The target is the bacterial arsenate reductase ArsC: MRTVAPDHLDNALSAGLQQGNQGNSAPTKKLLFVCIENSNRSQMSQAFAKMMGGENVDAYSAGSKPSGIVNPKAIAAMKELGYDLSTHDSKSLEEVKAFAPFDAVVTMGCGDACPWMPAKKFVDWEIPDPKHLEPAAFNIVRDIIQGKVKQLLLEI

The starting nanobody, numbered sequentially along its chain, is: QVQLVESGGGSVQAGGSLRLSCAASGSISSFYGMAWFRQAPGKGREGVAVIGGGAMYRDAVKGRFTISQDNAKNTLYLQMNSLKPEDTAMYYCAAIAEDSIFMFGELAAYADYWGQGTQVTVSS

This is the structural model for those sequences.
Amino acid sequence: MRTVAPDHLDNALSAGLQQGNQGNSAPTKKLLFVCIENSNRSQMSQAFAKMMGGENVDAYSAGSKPSGIVNPKAIAAMKELGYDLSTHDSKSLEEVKAFAPFDAVVTMGCGDACPWMPAKKFVDWEIPDPKHLEPAAFNIVRDIIQGKVKQLLLEI
Amino acid sequence: QVQLVESGGGSVQAGGSLRLSCAASGSISSFYGMAWFRQAPGKGREGVAVIGGGAMYRDAVKGRFTISQDNAKNTLYLQMNSLKPEDTAMYYCAAIAEDSIFMFGELAAYADYWGQGTQVTVSS
């Protein structure tokens, strides 16, 4: 039996897990978000997909050249929205390969460095690297990412 | 063991269209991916598009070129619209047989089978 899920963004992942669709629901969609370091853009993208997608989405992120850390600015920016990004890790593409195939692979302005693997959909977002931005400008990029993820979830 | 044969090349004026075909002797549905490459005189071979479910394109051709495949006919296609003189090159079909993750710029290193190429010439 399926209950009405809360529409509150701060509780999207928890509400989805607690109130998950039972029975004949649509298959869970696997999403991979990729940037270079897996420290900022792809981490925030993964977080938003978890928050908004609930049990309908398995969200992953990786870097083509992972830094090994999640940027403290990204952690602070997501904490403002009630999400603890400090629990995430900066990961390589090899570390997420075992979860393939993906329903969508989303890249963030990588050109020839964009990863390819068999997937149902490839999407490239022209999102500037916020690494060196002051917090207010960083948060503008965060909010652009939120909008992009929301739209992606409607399309898959 | 797999044979790939390209066709559909030719000469066309800028702004024109061509459709390339690549006939395969075996089942293309068993490959992890199929791709088109091009090589202009004096330049290295570069990836144009790759398909394995969804498709990925080199930036210079996005919105103008469409890669597709027909598994029943074992044929890969490249629809090329709004052609520019810069698109002049020998075009090659290729297949990726093995499960790998790689960067788009490294696509040629992961192609296991290649066709002989078909020439596309775009005049201004």

All structures and binding outcomes here are computational predictions, and none has been measured.

## Variant 1: positions 103 and 105

The binder's CDR3 takes M103->P and G105->N, and the modelled interface improves. M103 rests on target A113, whereas proline only grazes A113, C114 and P115. N105 keeps glycine's backbone hydrogen bond to target D112 and adds packing against D112 and A113.

Binder F104 loses its backbone bond to D112, but binder R58 forms a salt bridge there. Binder M56 and D59 also gain packing on target P115 and G111, respectively. Proline may stiffen the loop while asparagine adds surface, though their effects cannot be separated. This variant becomes the parent, the design on which further mutations are made.

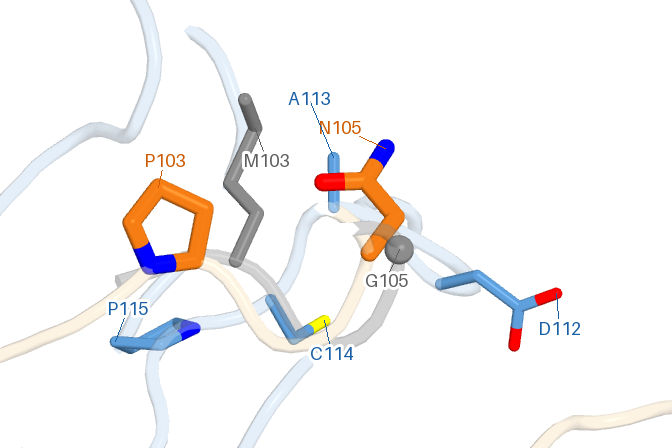
M103->P and G105->N beside target D112 to P115, with old side chains gray, new ones orange and target residues blue. In every panel, a dashed line is a polar contact in that particular model; some don't hold up in repeat predictions, and the text doesn't count them.

## Variant 2: positions 33, 56 and 105

With G33->A in CDR1, M56->P in CDR2 and N105->S in CDR3, the design ranks far worse. It cannot be placed reliably on the target, so its contacts are unknown. In the parent, M56 lies against target C114, P115, W116 and F122. Proline may lack the reach for this hydrophobic patch, but any of the mutations could contribute. The parent stays.

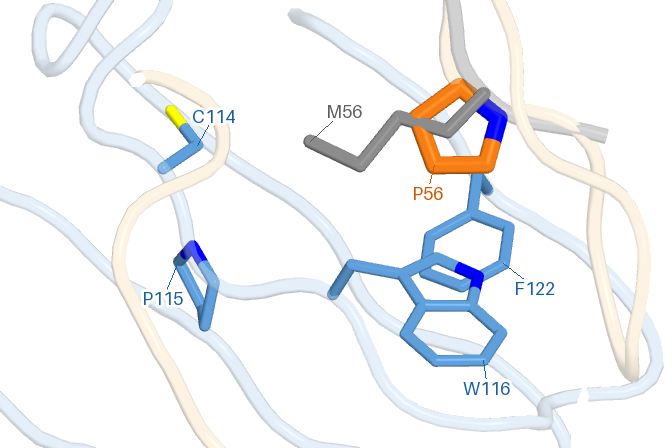
M56->P near target C114, P115, W116 and F122, with the variant laid onto the parent's pose.

## Variant 3: positions 54 and 57

The CDR2 mutations G54->Y and Y57->L rank worse and are dropped. Binder G54 makes a backbone hydrogen bond with target A119. Tyrosine instead packs against target W116, M117 and F122 and bonds to the M117 backbone, while binder M56 loses its packing on target C114. Position 57 only brushes target D112 either way. The new aromatic contacts may be worth less than those they replace.

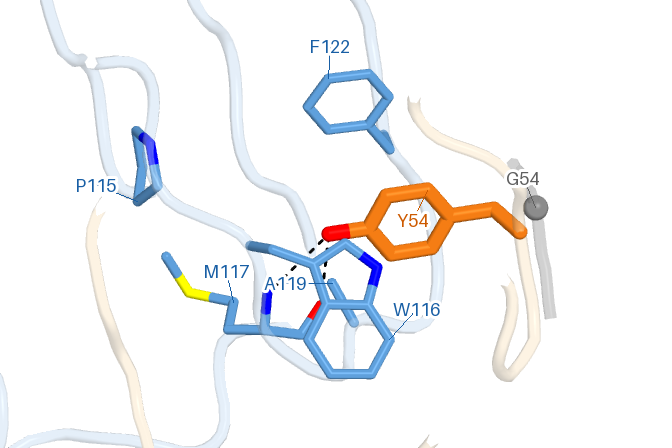
G54->Y among target W116, M117, A119 and F122, with the parent laid onto the new pose.

## Variant 4: positions 50 and 57

When CDR2 carries V50->W and Y57->F, the modelled interface deteriorates sharply. Tryptophan touches target W116, as valine does, and position 57 still makes only faint contact with target D112. However, the backbone bond between binder G54 and target A119 disappears. Perhaps the bulky indole holds CDR2 away from the target backbone. Neither mutation is kept.

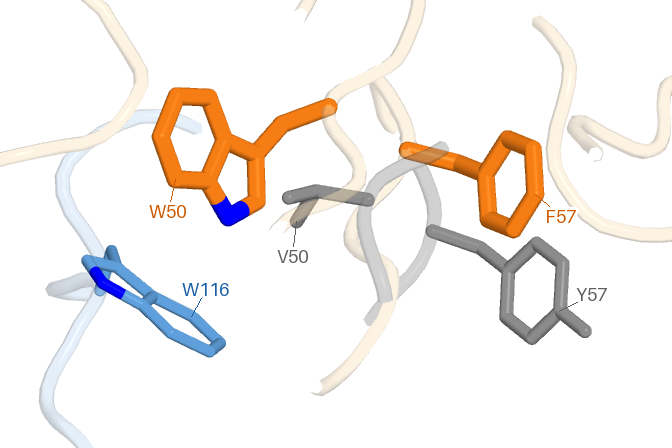
V50->W and Y57->F, shown with target W116.

## Variant 5: positions 99, 102 and 105

Combining D99->W, F102->Y and N105->G in CDR3 gives a design that ranks better. D99 hardly reaches target K97, but tryptophan spreads across K97, A100, M117 and P118. Y102 preserves phenylalanine's packing and backbone bond with target W116, while G105 gives up asparagine's packing and bond and merely skims target D112.

Binder D59 gains a hydrogen bond to the D112 backbone. Packing is lost from binder Y32 and I96 to target W116, and from binder M56 to target P115. A broad ring on a largely nonpolar patch plausibly explains the gain, although W99 is not tested alone. All three mutations enter the new parent.

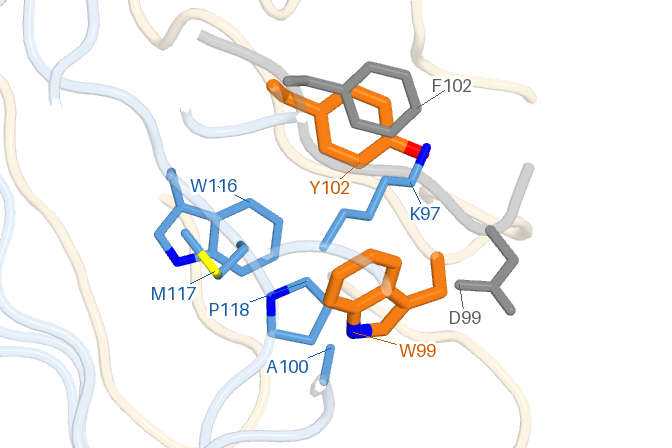
D99->W and F102->Y with target K97, A100, W116, M117 and P118.

## Variant 6: positions 50 and 51

V50->M and I51->L, both in CDR2, rank far worse. Methionine extends from target W116 to P118, while leucine loses isoleucine's light touch on W116. The binder shifts, gaining a backbone bond from its G53 to target F122 and packing from its L107 on W116. It also loses the backbone bonds from G54 to target A119 and from F104 to target C114. Even conservative hydrophobic changes can apparently upset the alignment of the two backbones. The parent is retained.

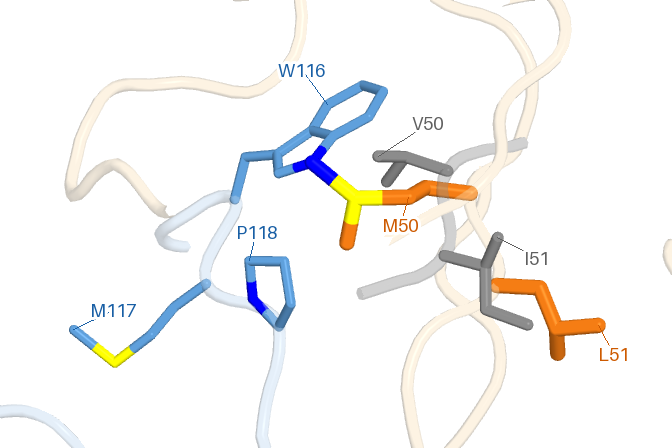
V50->M and I51->L near target W116, M117 and P118.

## Variant 7: positions 33 and 105

G33->S in CDR1 comes with G105->K in CDR3, and the modelled interface improves. Both glycines have only marginal contact with the target. Serine now hydrogen-bonds to target W116, and lysine lies against target D112. Its positive charge may suit that acidic residue, although no salt bridge is seen.

These gains seem to outweigh the lost packing of binder Y32 on target P118 and binder Y102 on W116. Neither mutation can be credited alone, and both pass into the new parent.

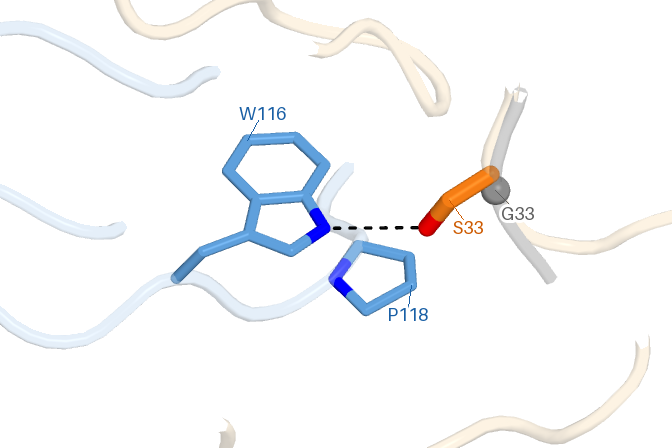
G33->S beside target W116 and P118.

## Variant 8: positions 104 and 107

After F104->V and L107->P in CDR3, the modelled interface deteriorates greatly. F104's backbone bond to target C114 gives way to valine packing on target W116, and proline loses leucine's slight contact with W116. The binder moves, breaking the bond from its S33 to W116 and those from its G52 and G54 to target A119. Such distant losses suggest that this part of CDR3 helps orient the whole binding face. Both mutations are discarded.

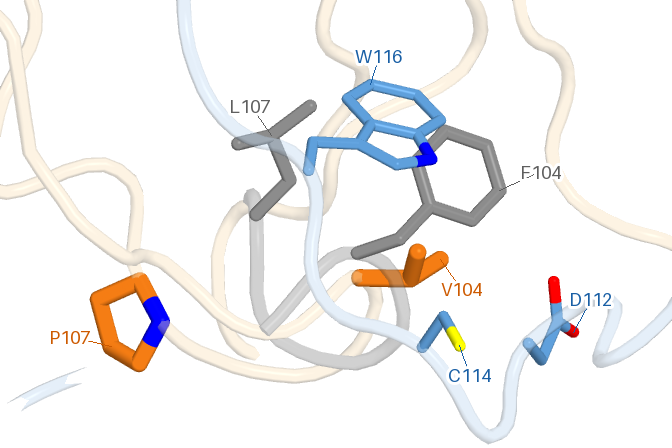
F104->V and L107->P with target D112, C114 and W116.

## Variant 9: positions 53 and 57

A variant with G53->Q and Y57->R in CDR2 ranks far worse, leaving the parent in place. No dependable binding geometry emerges. In the parent, G53 only grazes target A119 and K120, and Y57 grazes target D112, so direct contacts do not explain the size of the drop. The mutations may instead alter the shape of this glycine-rich loop.

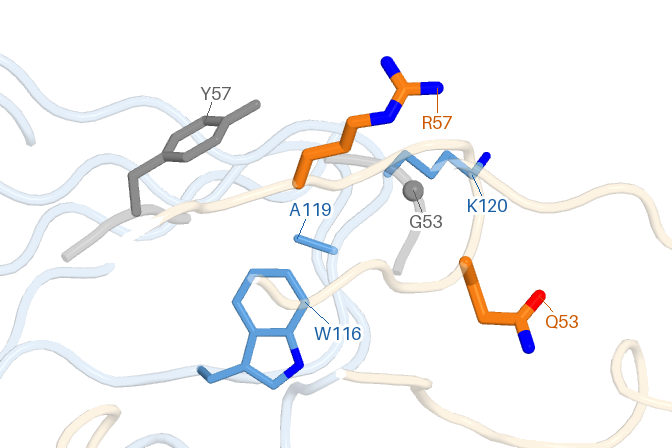
G53->Q and Y57->R, shown with target W116, A119 and K120.

## Variant 10: positions 54, 100 and 104

G54->R in CDR2 joins S100->N and F104->Y in CDR3, and the result ranks far worse. Its placement is too uncertain to assign contacts. The parent's S100 touches the target only lightly, whereas its G54 and F104 form backbone bonds with target A119 and C114, respectively. Disturbing anchors in both loops at once is a possible cause. Nothing is carried forward.

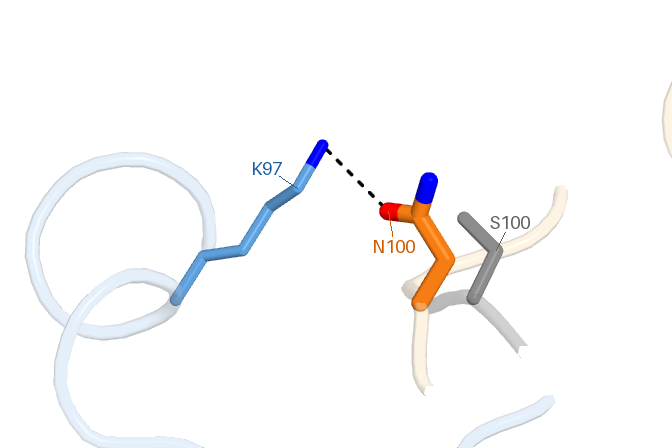
S100->N, shown with target K97.

## Variant 11: positions 53 and 59

With G53->R and D59->I in CDR2, the modelled interface deteriorates markedly. Arginine packs against target K120, which glycine scarcely meets, but neighbouring binder G52 loses its backbone bond to target A119.

Isoleucine keeps position 59's packing on target G111 and D112 and the bond made by its own backbone. It removes a close approach of negative charges, yet also removes aspartate's side-chain hydrogen bond to the D112 backbone. The lost bonds may matter more than the relieved repulsion. The parent stands.

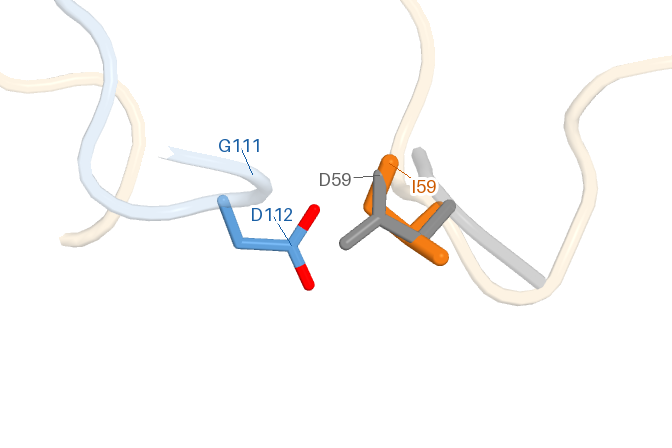
D59->I beside target G111 and D112.

## Variant 12: positions 102 and 104

The CDR3 pair Y102->I and F104->Y ranks far worse and is set aside. Isoleucine retains the backbone bond to target W116, but Y104 packs on W116 instead of bonding to target C114. The binder settles differently: its R58 and L107 gain packing, while its S33, G52 and M56 lose contacts with target W116, A119 and C114, respectively. Position 104 may not tolerate even an added hydroxyl, though the change at 102 could share the blame.

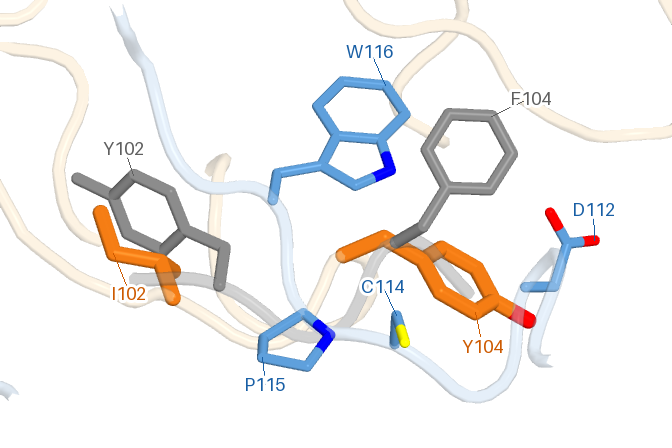
Y102->I and F104->Y near target D112, C114, P115 and W116.

## Variant 13: positions 52 and 54

Introducing G52->I and G54->F into CDR2 makes the design rank far worse. The variant has no trustworthy position on the target. In the parent, both glycines hydrogen-bond to the backbone of target A119. Glycine allows close approach and unusual backbone angles, and bulky replacements probably interfere with one or both. The glycines stay.

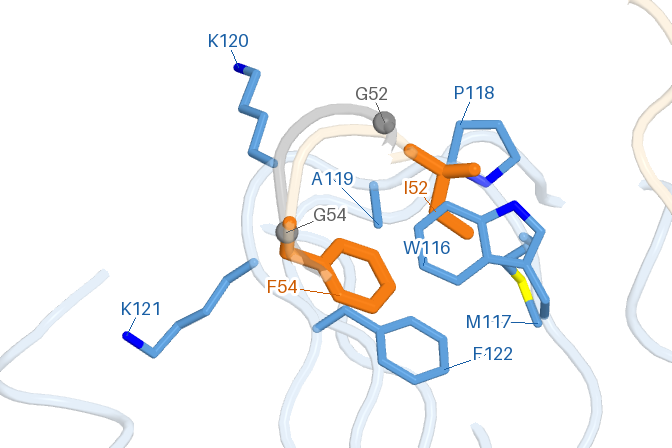
G52->I and G54->F along target W116 to F122, with the variant laid onto the parent's pose.

## Variant 14: positions 32, 100 and 104

Y32->I in CDR1 accompanies S100->A and F104->W in CDR3, and the modelled interface deteriorates substantially. Isoleucine sits more closely on target P118 than tyrosine does, and position 100 remains peripheral. W104 lacks F104's backbone bond to target C114 and lies against target D112, where binder K105 loses its packing. Binder M56, I101 and Y102 gain packing, which apparently cannot compensate. The parent is unchanged.

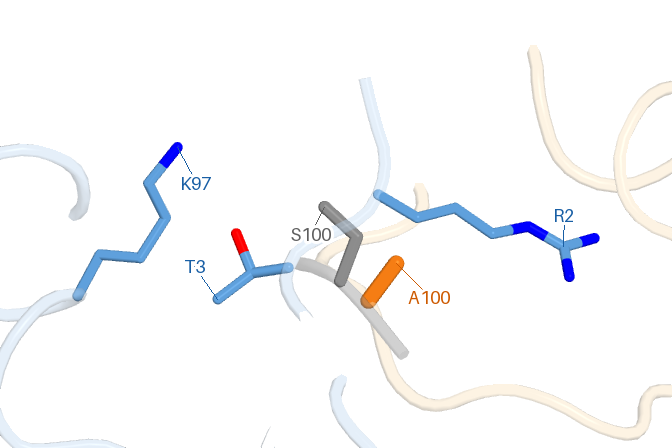
S100->A with target R2, T3 and K97.

## Variant 15: positions 56 and 59

M56->I and D59->I in CDR2 rank far worse, and neither is adopted. I56 still meets target W116 and F122 but loses C114, perhaps because it is shorter and less flexible than methionine. I59 again lacks the side-chain bond to the backbone of target D112. Both variants containing D59->I fare poorly, which suggests that this bond is useful, although each has a second mutation.

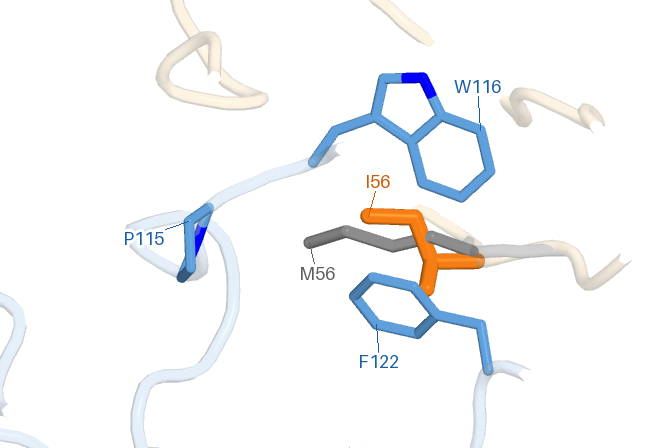
M56->I near target P115, W116 and F122, with the parent laid onto the new pose.

## The resulting design

Variant 7 is the best overall and ranks far better than the start, with a confidently predicted interface. It carries G33->S, D99->W, F102->Y, M103->P and G105->K.

Its sequence is: QVQLVESGGGSVQAGGSLRLSCAASGSISSFYSMAWFRQAPGKGREGVAVIGGGAMYRDAVKGRFTISQDNAKNTLYLQMNSLKPEDTAMYYCAAIAEWSIYPFKELAAYADYWGQGTQVTVSS

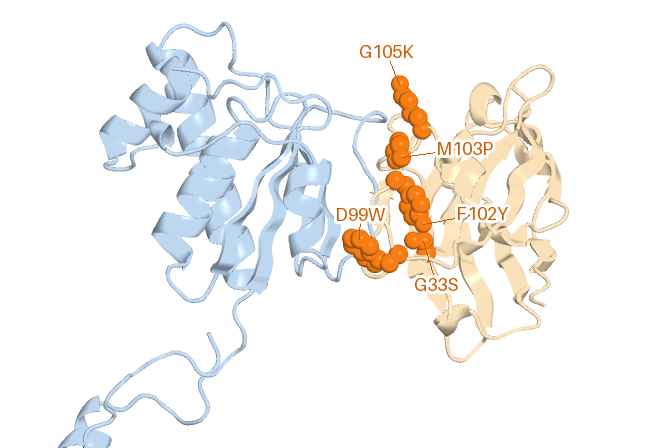
The final complex, with the target pale blue, the binder pale orange and side chains that differ from the start as orange spheres.

## What ArsC wants from a binder

The predictions favor a binder that pairs its backbone with the target loop from G111 to K120. Binder G52 and G54 bond to target A119, binder Y102 to target W116, and binder F104 to target C114. The best designs keep glycine at 52 to 54, an aromatic residue at 102 and phenylalanine at 104.

Around these bonds, the models favor nonpolar side chains of suitable size. A compact V50 meets target W116, a flexible M56 spans target C114, W116 and F122, a broad W99 covers target A100 and P118, and I101 lies on target K97 and M117. Polar residues complete the binder's face: a small S33 bonds to target W116, D59 and K105 engage target D112, and framework K62 forms a salt bridge with target D124.

The predictions disfavor bulk in the CDR2 glycines, larger residues at 50, replacement of M56, Y57 or F104, and isoleucine at 59. Because mutations are always combined, these preferences are inferences. The recurring warning is that extra packing tends not to rescue a variant that loses its backbone bonds to target A119 or C114.